The target is a DUF523 domain-containing protein from unclassified Theionarchaea.

Target sequence: MNKYVLICHCLLDPLTRTRGTKRISRDIIGVLIENDISLIQLPCPELMYGFSRPPRDKEDYDTPEYRDYCRYLAEDVVTTLRKYHDFTAVGLVSIGGSPSCGAQRTHKKGRHAAEPGVFIEELQYILQEEGISLNIMDNDLLENSAALTHFLSYSEDESSYE

Starting binder: SIFSLAYEVRRRVRRRLRREMDERRRRGDGDLRELFDAFDAFQRRLRELVFRAFVFGDKEGFYAFAEEVLQ

Predicted starting complex, target first:
């Protein structure tokens, strides 16, 4: 086993999702296991921060303190990439439509928006600062077989850090 | 905020770890286990101090630790 995928918390433990949230597809998990790819679960920024009754839209989460917390948690991604420098980071599977964990799509002003959630924005900032390339793809986009094939074959030949 | 400072503390130590790993590789020393164990211990301590500061408002230990690391 020489490859790994970082995976957002709620894909492996959907019991952490806000009550009433749409069920998410977990088919990617089976594909990753079948391809002998290690799964590394990320912390859930919303659960750990402790919102009493979680807001539903990106703007409800977008406060300076929550962004600082998200950036603090996103350091775990960088730490993992550096610790696992001898292995291949295939990518990160995010959660399409999530106000915190969406990559290509978030939920904003009662609708989907073609932008990242707060946690993914802070992660992308750190990755750019560290010069790290990481392919981050929303889970629902990976239901398309061509997208999944590309994701599984996508790899940076270089170390994840300088 | 405590999270902004915690981010900088971890980033500083992680970069120190990267430099030490690179130096050991240049010397031909392939046993990096001690460095990873030290970093794991550092991370546990940082998480504990952040948790106490954020959840209980007990910030003194965290600020002292952060100052020591960032000096």
């Amino acid at each position: 086993m020489n490859k790994y995928v970082l995976i957002c918390h709620c894909l492996l433990d959907p019991l952490t999702r806000t009550r009433g949230t749409k069920r998410i597809s977990r088919d990617i998990i089976g594909v990753l296991i079948e391809n002998d790819i290690s799964l590394i679960q990320l912390p859930c920024p919303e659960l750990m921060y402790g919102f009493s009754r979680p807001p539903r839209d990106k703007e409800d989460y977008d406060t300076p303190e929550y962004r600082d917390y998200c950036r603090y948690l996103a350091e775990d991604v960088v730490t993992t990439l550096r610790k696992y420098h001898d292995f291949t980071a295939v990518g990160l599977v995010s959660i399409g439509g999530s106000p915190s964990c969406g990559a290509q799509r978030t939920h904003k002003k009662g609708r989907h928006a073609a932008e990242p959630g707060v946690f993914i924005e802070e992660l992308q900032y750190i990755l750019q600062e560290e010069g790290i390339s990481l392919n981050i793809m929303d889970n629902d986009l990976l239901e398309n077989s061509a997208a999944l094939t590309h994701f599984l074959s996508y790899s940076e030949d270089e170390s994840s850090y300088e | 905020s405590i999270f902004s400072l915690a981010y900088e503390v971890r980033r500083r130590v992680r970069r120190r770890l990267r430099r030490e790993m690179d130096e050991r590789r240049r010397r031909g020393d392939g046993d990096l286990r001690e460095l990873f164990d030290a970093f794991d211990a550092f991370q546990r301590r940082l998480r504990e101090l952040v948790f106490r500061a954020f959840v209980f408002g007990d910030k003194e230990g965290f600020y002292a630790f952060a100052e020591e690391v960032l000096q």

Every structure and every effect on binding described here is a computed prediction, not a measurement.

## Position 7

What happens on changing the binder's tyrosine 7 to phenylalanine?

Predicted affinity stays about the same. Neither version is placed reliably on the target, so there are no contacts to interpret. The starting binder remains the parent sequence, the best design so far.

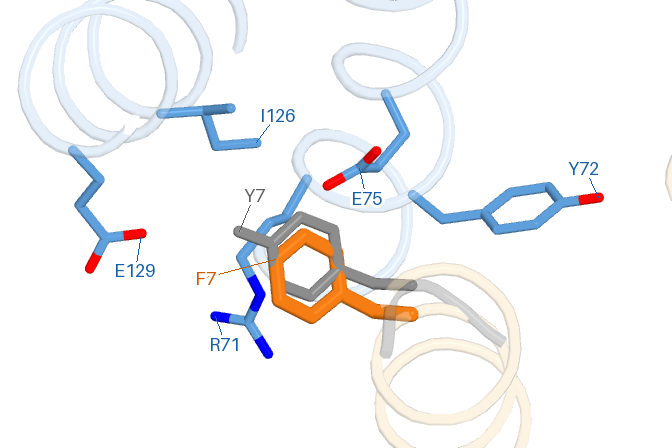
Tyrosine 7 to phenylalanine, with the old side chain gray, the new one orange, and target Arg71, Tyr72, Glu75, Ile126 and Glu129 blue. Throughout, dashed lines are the polar contacts of just the one model drawn; only those that persist from model to model count as bonds in the text.

## Position 14

How does arginine 14 to methionine fare?

Predicted affinity decreases, and the variant is dropped. The binder's first helix gives up a positive charge, but with the docking still uncertain, no contact explains the decline.

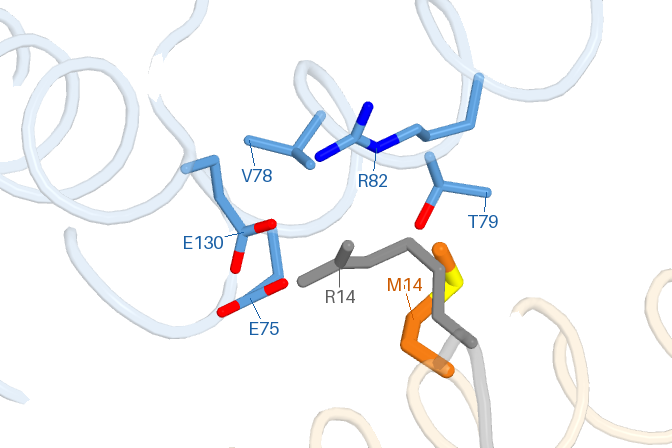
Arginine 14 to methionine, with target Glu75, Val78, Thr79, Arg82 and Glu130.

## Position 10

What follows from arginine 10 to glycine, in the same helix?

The modelled interface deteriorates, so the parent sequence stays. Glycine removes the side chain and tends to destabilize helices. Either could matter, though neither design docks dependably enough to tell.

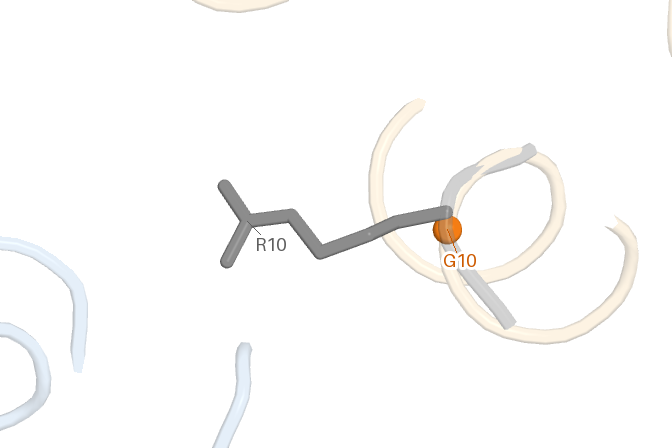
Arginine 10 to glycine, with the old binder overlaid on the new pose and no target residue near enough to draw.

## Position 18

What does a charge reversal, arginine 18 to glutamate, do?

Predicted affinity increases, and this variant becomes the parent sequence. The binder now adopts a well-defined position, with Glu18 in its first helix resting against target Arg82 and forming a salt bridge to it. The original arginine would probably have repelled Arg82. That switch to attraction apparently outweighs having the target's negative Glu130 nearby.

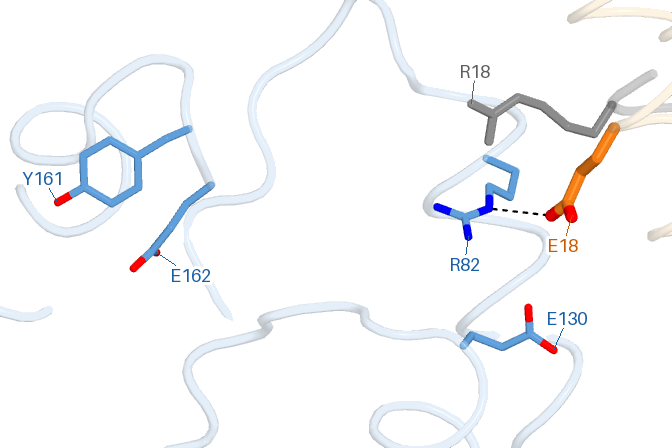
Arginine 18 to glutamate, with target Arg82, Glu130, Tyr161 and Glu162.

## Position 7 with Glu18

With Glu18 in the binder, what comes of tyrosine 7 to phenylalanine?

The modelled interface improves, and Phe7 is carried forward. Both rings lie against target Arg71, Tyr72, Glu75 and Ile126. Removing the hydroxyl costs a hydrogen bond to target Glu129, while binder Arg11 gains a salt bridge to target Glu75. The ring thus seems to be the useful part. A replacement that made no difference earlier may count now because the binder has a settled position.

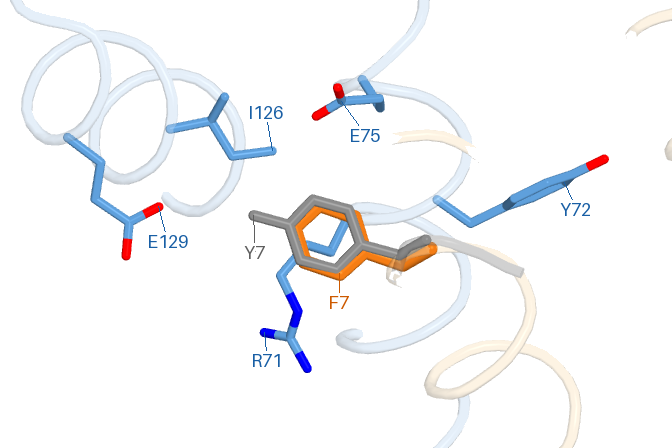
Tyrosine 7 to phenylalanine, with target Arg71, Tyr72, Glu75, Ile126 and Glu129.

## Position 14 again

How does the binder respond to arginine 14 to histidine?

Predicted affinity decreases sharply, and the variant is discarded. Binder Arg14 lies along target Glu75, Val78 and Thr79 and forms salt bridges with Glu75 and Glu130, despite the target's positive Arg82 close by. Histidine, shorter and mostly neutral, probably cannot span the two carboxylates, and the binder loses its defined placement.

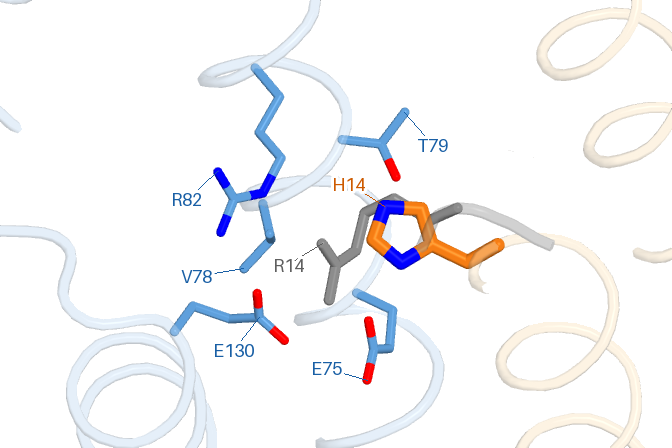
Arginine 14 to histidine, with target Glu75, Val78, Thr79, Arg82 and Glu130.

## Position 4

What is the effect of serine 4 to threonine, early in the binder's first helix?

The modelled interface deteriorates, leaving the parent sequence in place. Ser4 only grazes target Asp68, whereas Thr4 hydrogen-bonds to it, so the contacts do not explain the loss. Threonine's branched side chain may suit this stretch of helix less well.

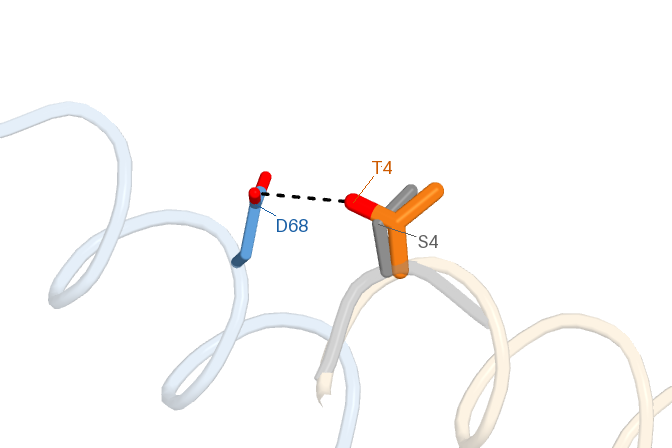
Serine 4 to threonine, with target Asp68.

## Position 11

Where does arginine 11 to tyrosine lead?

There is a large decrease in predicted affinity, and Arg11 is retained. This first-helix arginine presses against target Glu75 and pairs its charge with Glu75, Glu129 and Glu130. A neutral ring presumably cannot satisfy that acidic cluster, and the variant has no reliable docking.

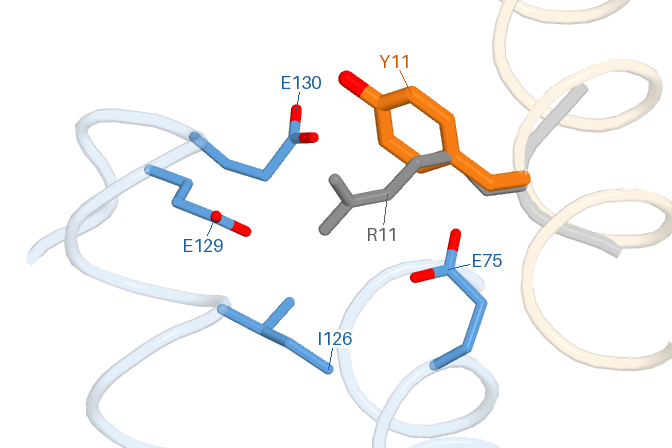
Arginine 11 to tyrosine, overlaid on the earlier pose, with target Glu75, Ile126, Glu129 and Glu130.

## Positions 15 and 54

What if arginine 15 to aspartate is combined with phenylalanine 54 to aspartate?

The modelled interface deteriorates severely, and neither replacement is kept. In the parent sequence, Arg15 forms a salt bridge with target Glu130, and Phe54, in the second helix, leans on target Tyr49. The variant has no clear placement. Asp15 could repel Glu130 and Asp54 could forfeit the aromatic packing, but their shares of the loss cannot be separated.

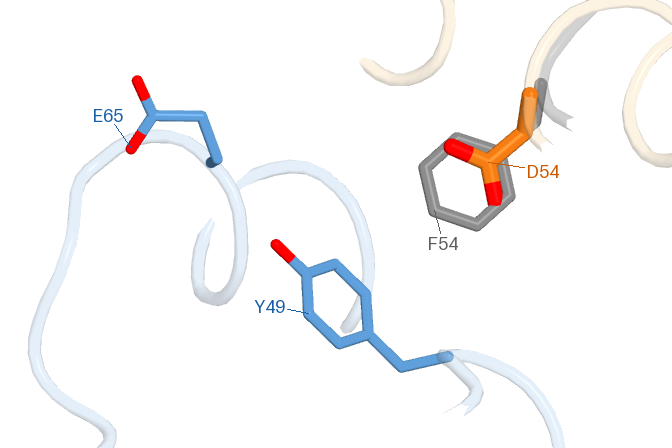
Phenylalanine 54 to aspartate, with target Tyr49 and Glu65.

## Position 4 again

How does serine 4 to alanine compare with the parent sequence?

Predicted affinity increases, and Ala4 is adopted. Its methyl group sits against target Asp68, which serine hardly reached. Given threonine's result, a small side chain that favors a helix appears more useful here than a hydrogen bond.

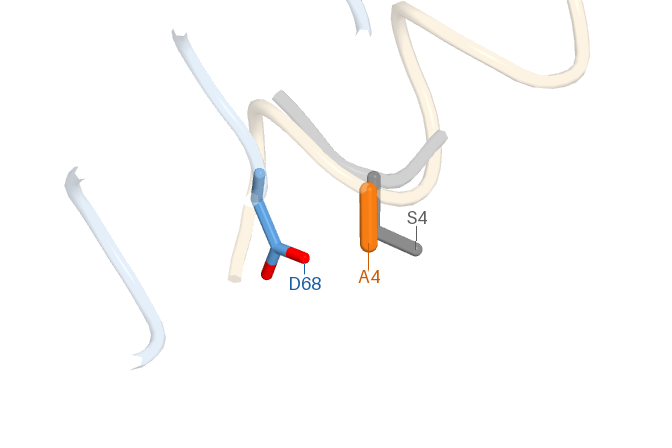
Serine 4 to alanine, with target Asp68.

## Position 30

What results from glycine 30 to aspartate?

Predicted affinity is essentially unchanged, and the parent sequence keeps Gly30. This position lies in a binder loop, where neither residue makes lasting contact with the target, which probably explains why the added charge matters little.

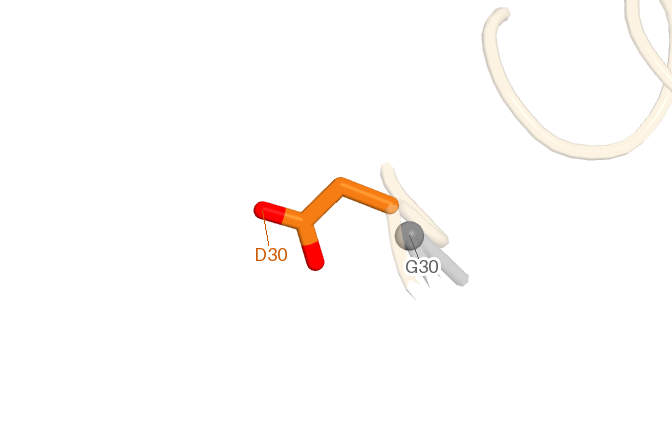
Glycine 30 to aspartate, with no target residue near enough to draw.

## Position 15 again

What does arginine 15 to proline do?

Predicted affinity decreases greatly, so the variant is set aside. The salt bridge to target Glu130 disappears, and Pro15 offers no stable contact in return. Packing also shifts: binder Arg14 leaves target Val78 and binder Leu46 leaves target Tyr72, while binder Phe3 and Phe51 meet target Tyr72 and Met48, respectively. Proline lacks the backbone hydrogen needed for helical bonding, so distortion of the first helix may compound the lost charge.

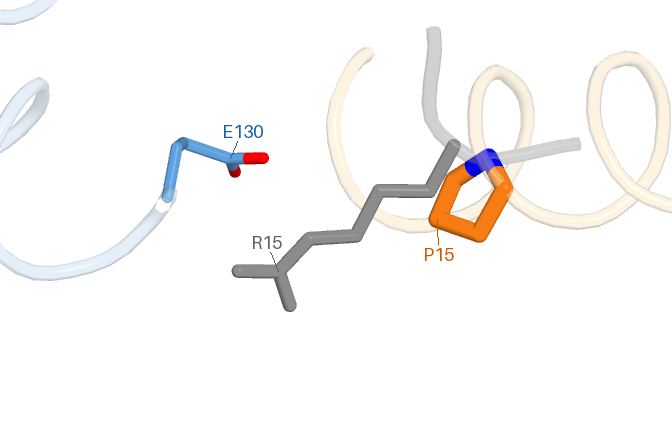
Arginine 15 to proline, with target Glu130.

## Position 10 again

How does arginine 10 to phenylalanine turn out?

The modelled interface deteriorates markedly, and Arg10 stays. This arginine hydrogen-bonds to both the backbone and side chain of target Tyr72, lies against Tyr72, Glu75 and Asp76, and forms a salt bridge with Asp76. A phenyl ring can make none of those polar links, a likely reason the variant no longer docks convincingly.

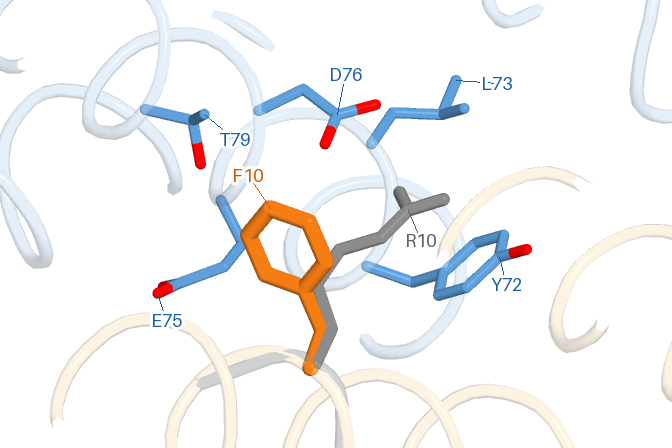
Arginine 10 to phenylalanine, overlaid on the earlier pose, with target Tyr72, Leu73, Glu75, Asp76 and Thr79.

## Positions 17 and 54

What happens when leucine 17 to histidine accompanies phenylalanine 54 to tryptophan?

The modelled interface improves, and both replacements enter the parent sequence. Binder position 17, in the first helix, has no persistent target contact before or after. Trp54 preserves the packing against target Tyr49, adds a hydrogen bond to its backbone, and reaches target Glu65. The larger ring with its hydrogen-bond donor is a plausible cause, but no variant isolates it.

The gain comes despite losses elsewhere: binder Arg10 gives up its hydrogen bond to the side chain of target Tyr72, binder Arg14 its packing against target Glu75, and binder Arg25 its hydrogen bond to target His85.

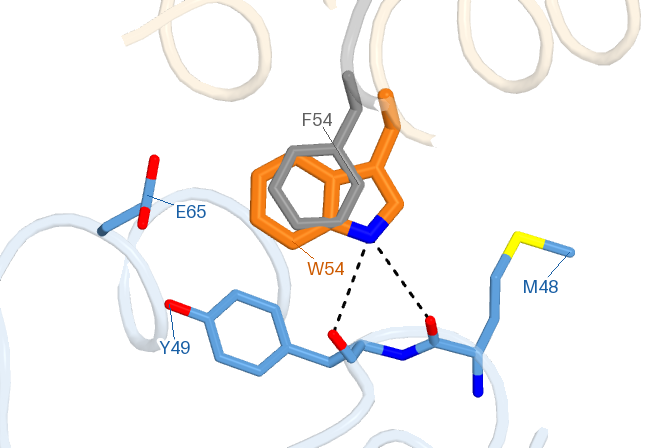
Phenylalanine 54 to tryptophan, with target Met48, Tyr49 and Glu65.

## Position 10 with His17 and Trp54

In this background, what follows from arginine 10 to leucine?

Predicted affinity decreases steeply, and the replacement is rejected. Binder Arg10 still hydrogen-bonds to the backbone of target Tyr72 and rests against Tyr72, Glu75 and Asp76. With leucine, the binder's placement becomes uncertain. Together with glycine and phenylalanine, this suggests that the site needs arginine's reach and polar tip.

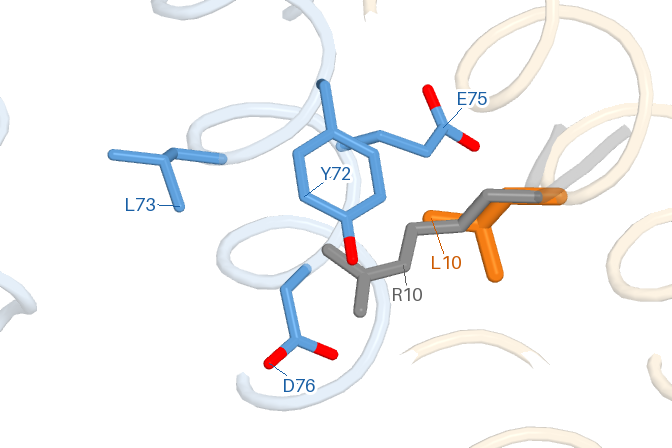
Arginine 10 to leucine, overlaid on the earlier pose, with target Tyr72, Leu73, Glu75 and Asp76.

## Position 47

What is the effect of arginine 47 to lysine, in the binder's second helix?

Predicted affinity holds roughly level, and the parent sequence stands. Arg47 forms a salt bridge with target Asp76, whereas Lys47 only brushes target Tyr72 and Asp76. Meanwhile, binder Glu18 no longer sits close to the like charge of target Glu130. The bridge may contribute little, or the two changes may offset each other.

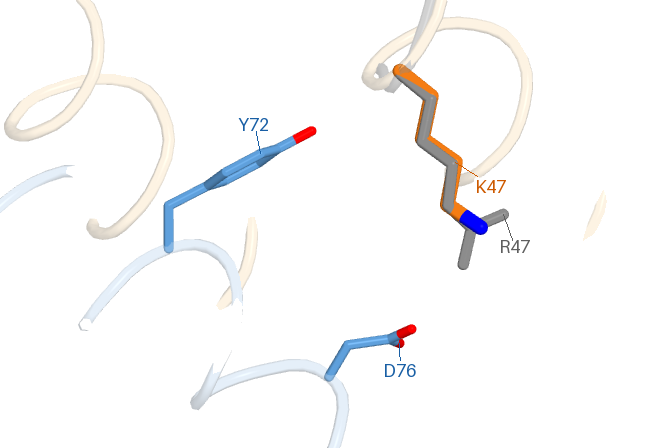
Arginine 47 to lysine, with target Tyr72 and Asp76.

## The resulting binder

The best design overall is: SIFALAFEVRRRVRRRHEREMDERRRRGDGDLRELFDAFDAFQRRLRELVFRAWVFGDKEGFYAFAEEVLQ

It carries serine 4 to alanine, tyrosine 7 to phenylalanine, leucine 17 to histidine, arginine 18 to glutamate and phenylalanine 54 to tryptophan. Its predicted affinity is far above that of the starting binder, and its interface is modelled with confidence.

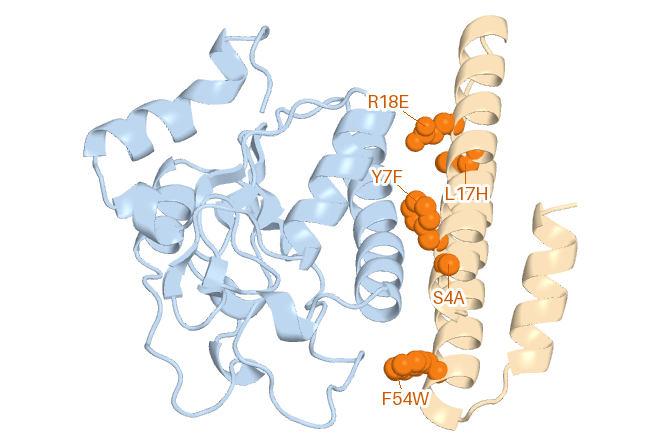
The whole final complex, with the target pale blue, the binder pale orange, and side chains that differ from the start as orange spheres.

## What this target wants

The predictions favor long, positive side chains along the binder's first helix, facing a largely acidic surface. Binder Arg10 engages target Tyr72, Glu75 and Asp76, while binder Arg11, Arg14 and Arg15 between them pair with target Glu75, Glu129 and Glu130. At binder position 18 the preference reverses, with glutamate favored opposite target Arg82.

Around these charges, the predictions favor a small alanine at binder position 4 and phenylalanine at 7. A large aromatic at 54 appears to suit target Tyr49, although tryptophan is tested only alongside His17. Binder Phe3, Ala6, Phe39, Leu46 and Val50 add packing, and Ser1 and Gln43 add hydrogen bonds, but none of these is varied. Lysine at 47 and aspartate at loop position 30 are tolerated without predicted gain.

The predictions argue against trading the binder's arginines at 10, 11 and 14 for neutral or hydrophobic residues, placing proline at 15 or threonine at 4, and introducing aspartates at 15 and 54 together.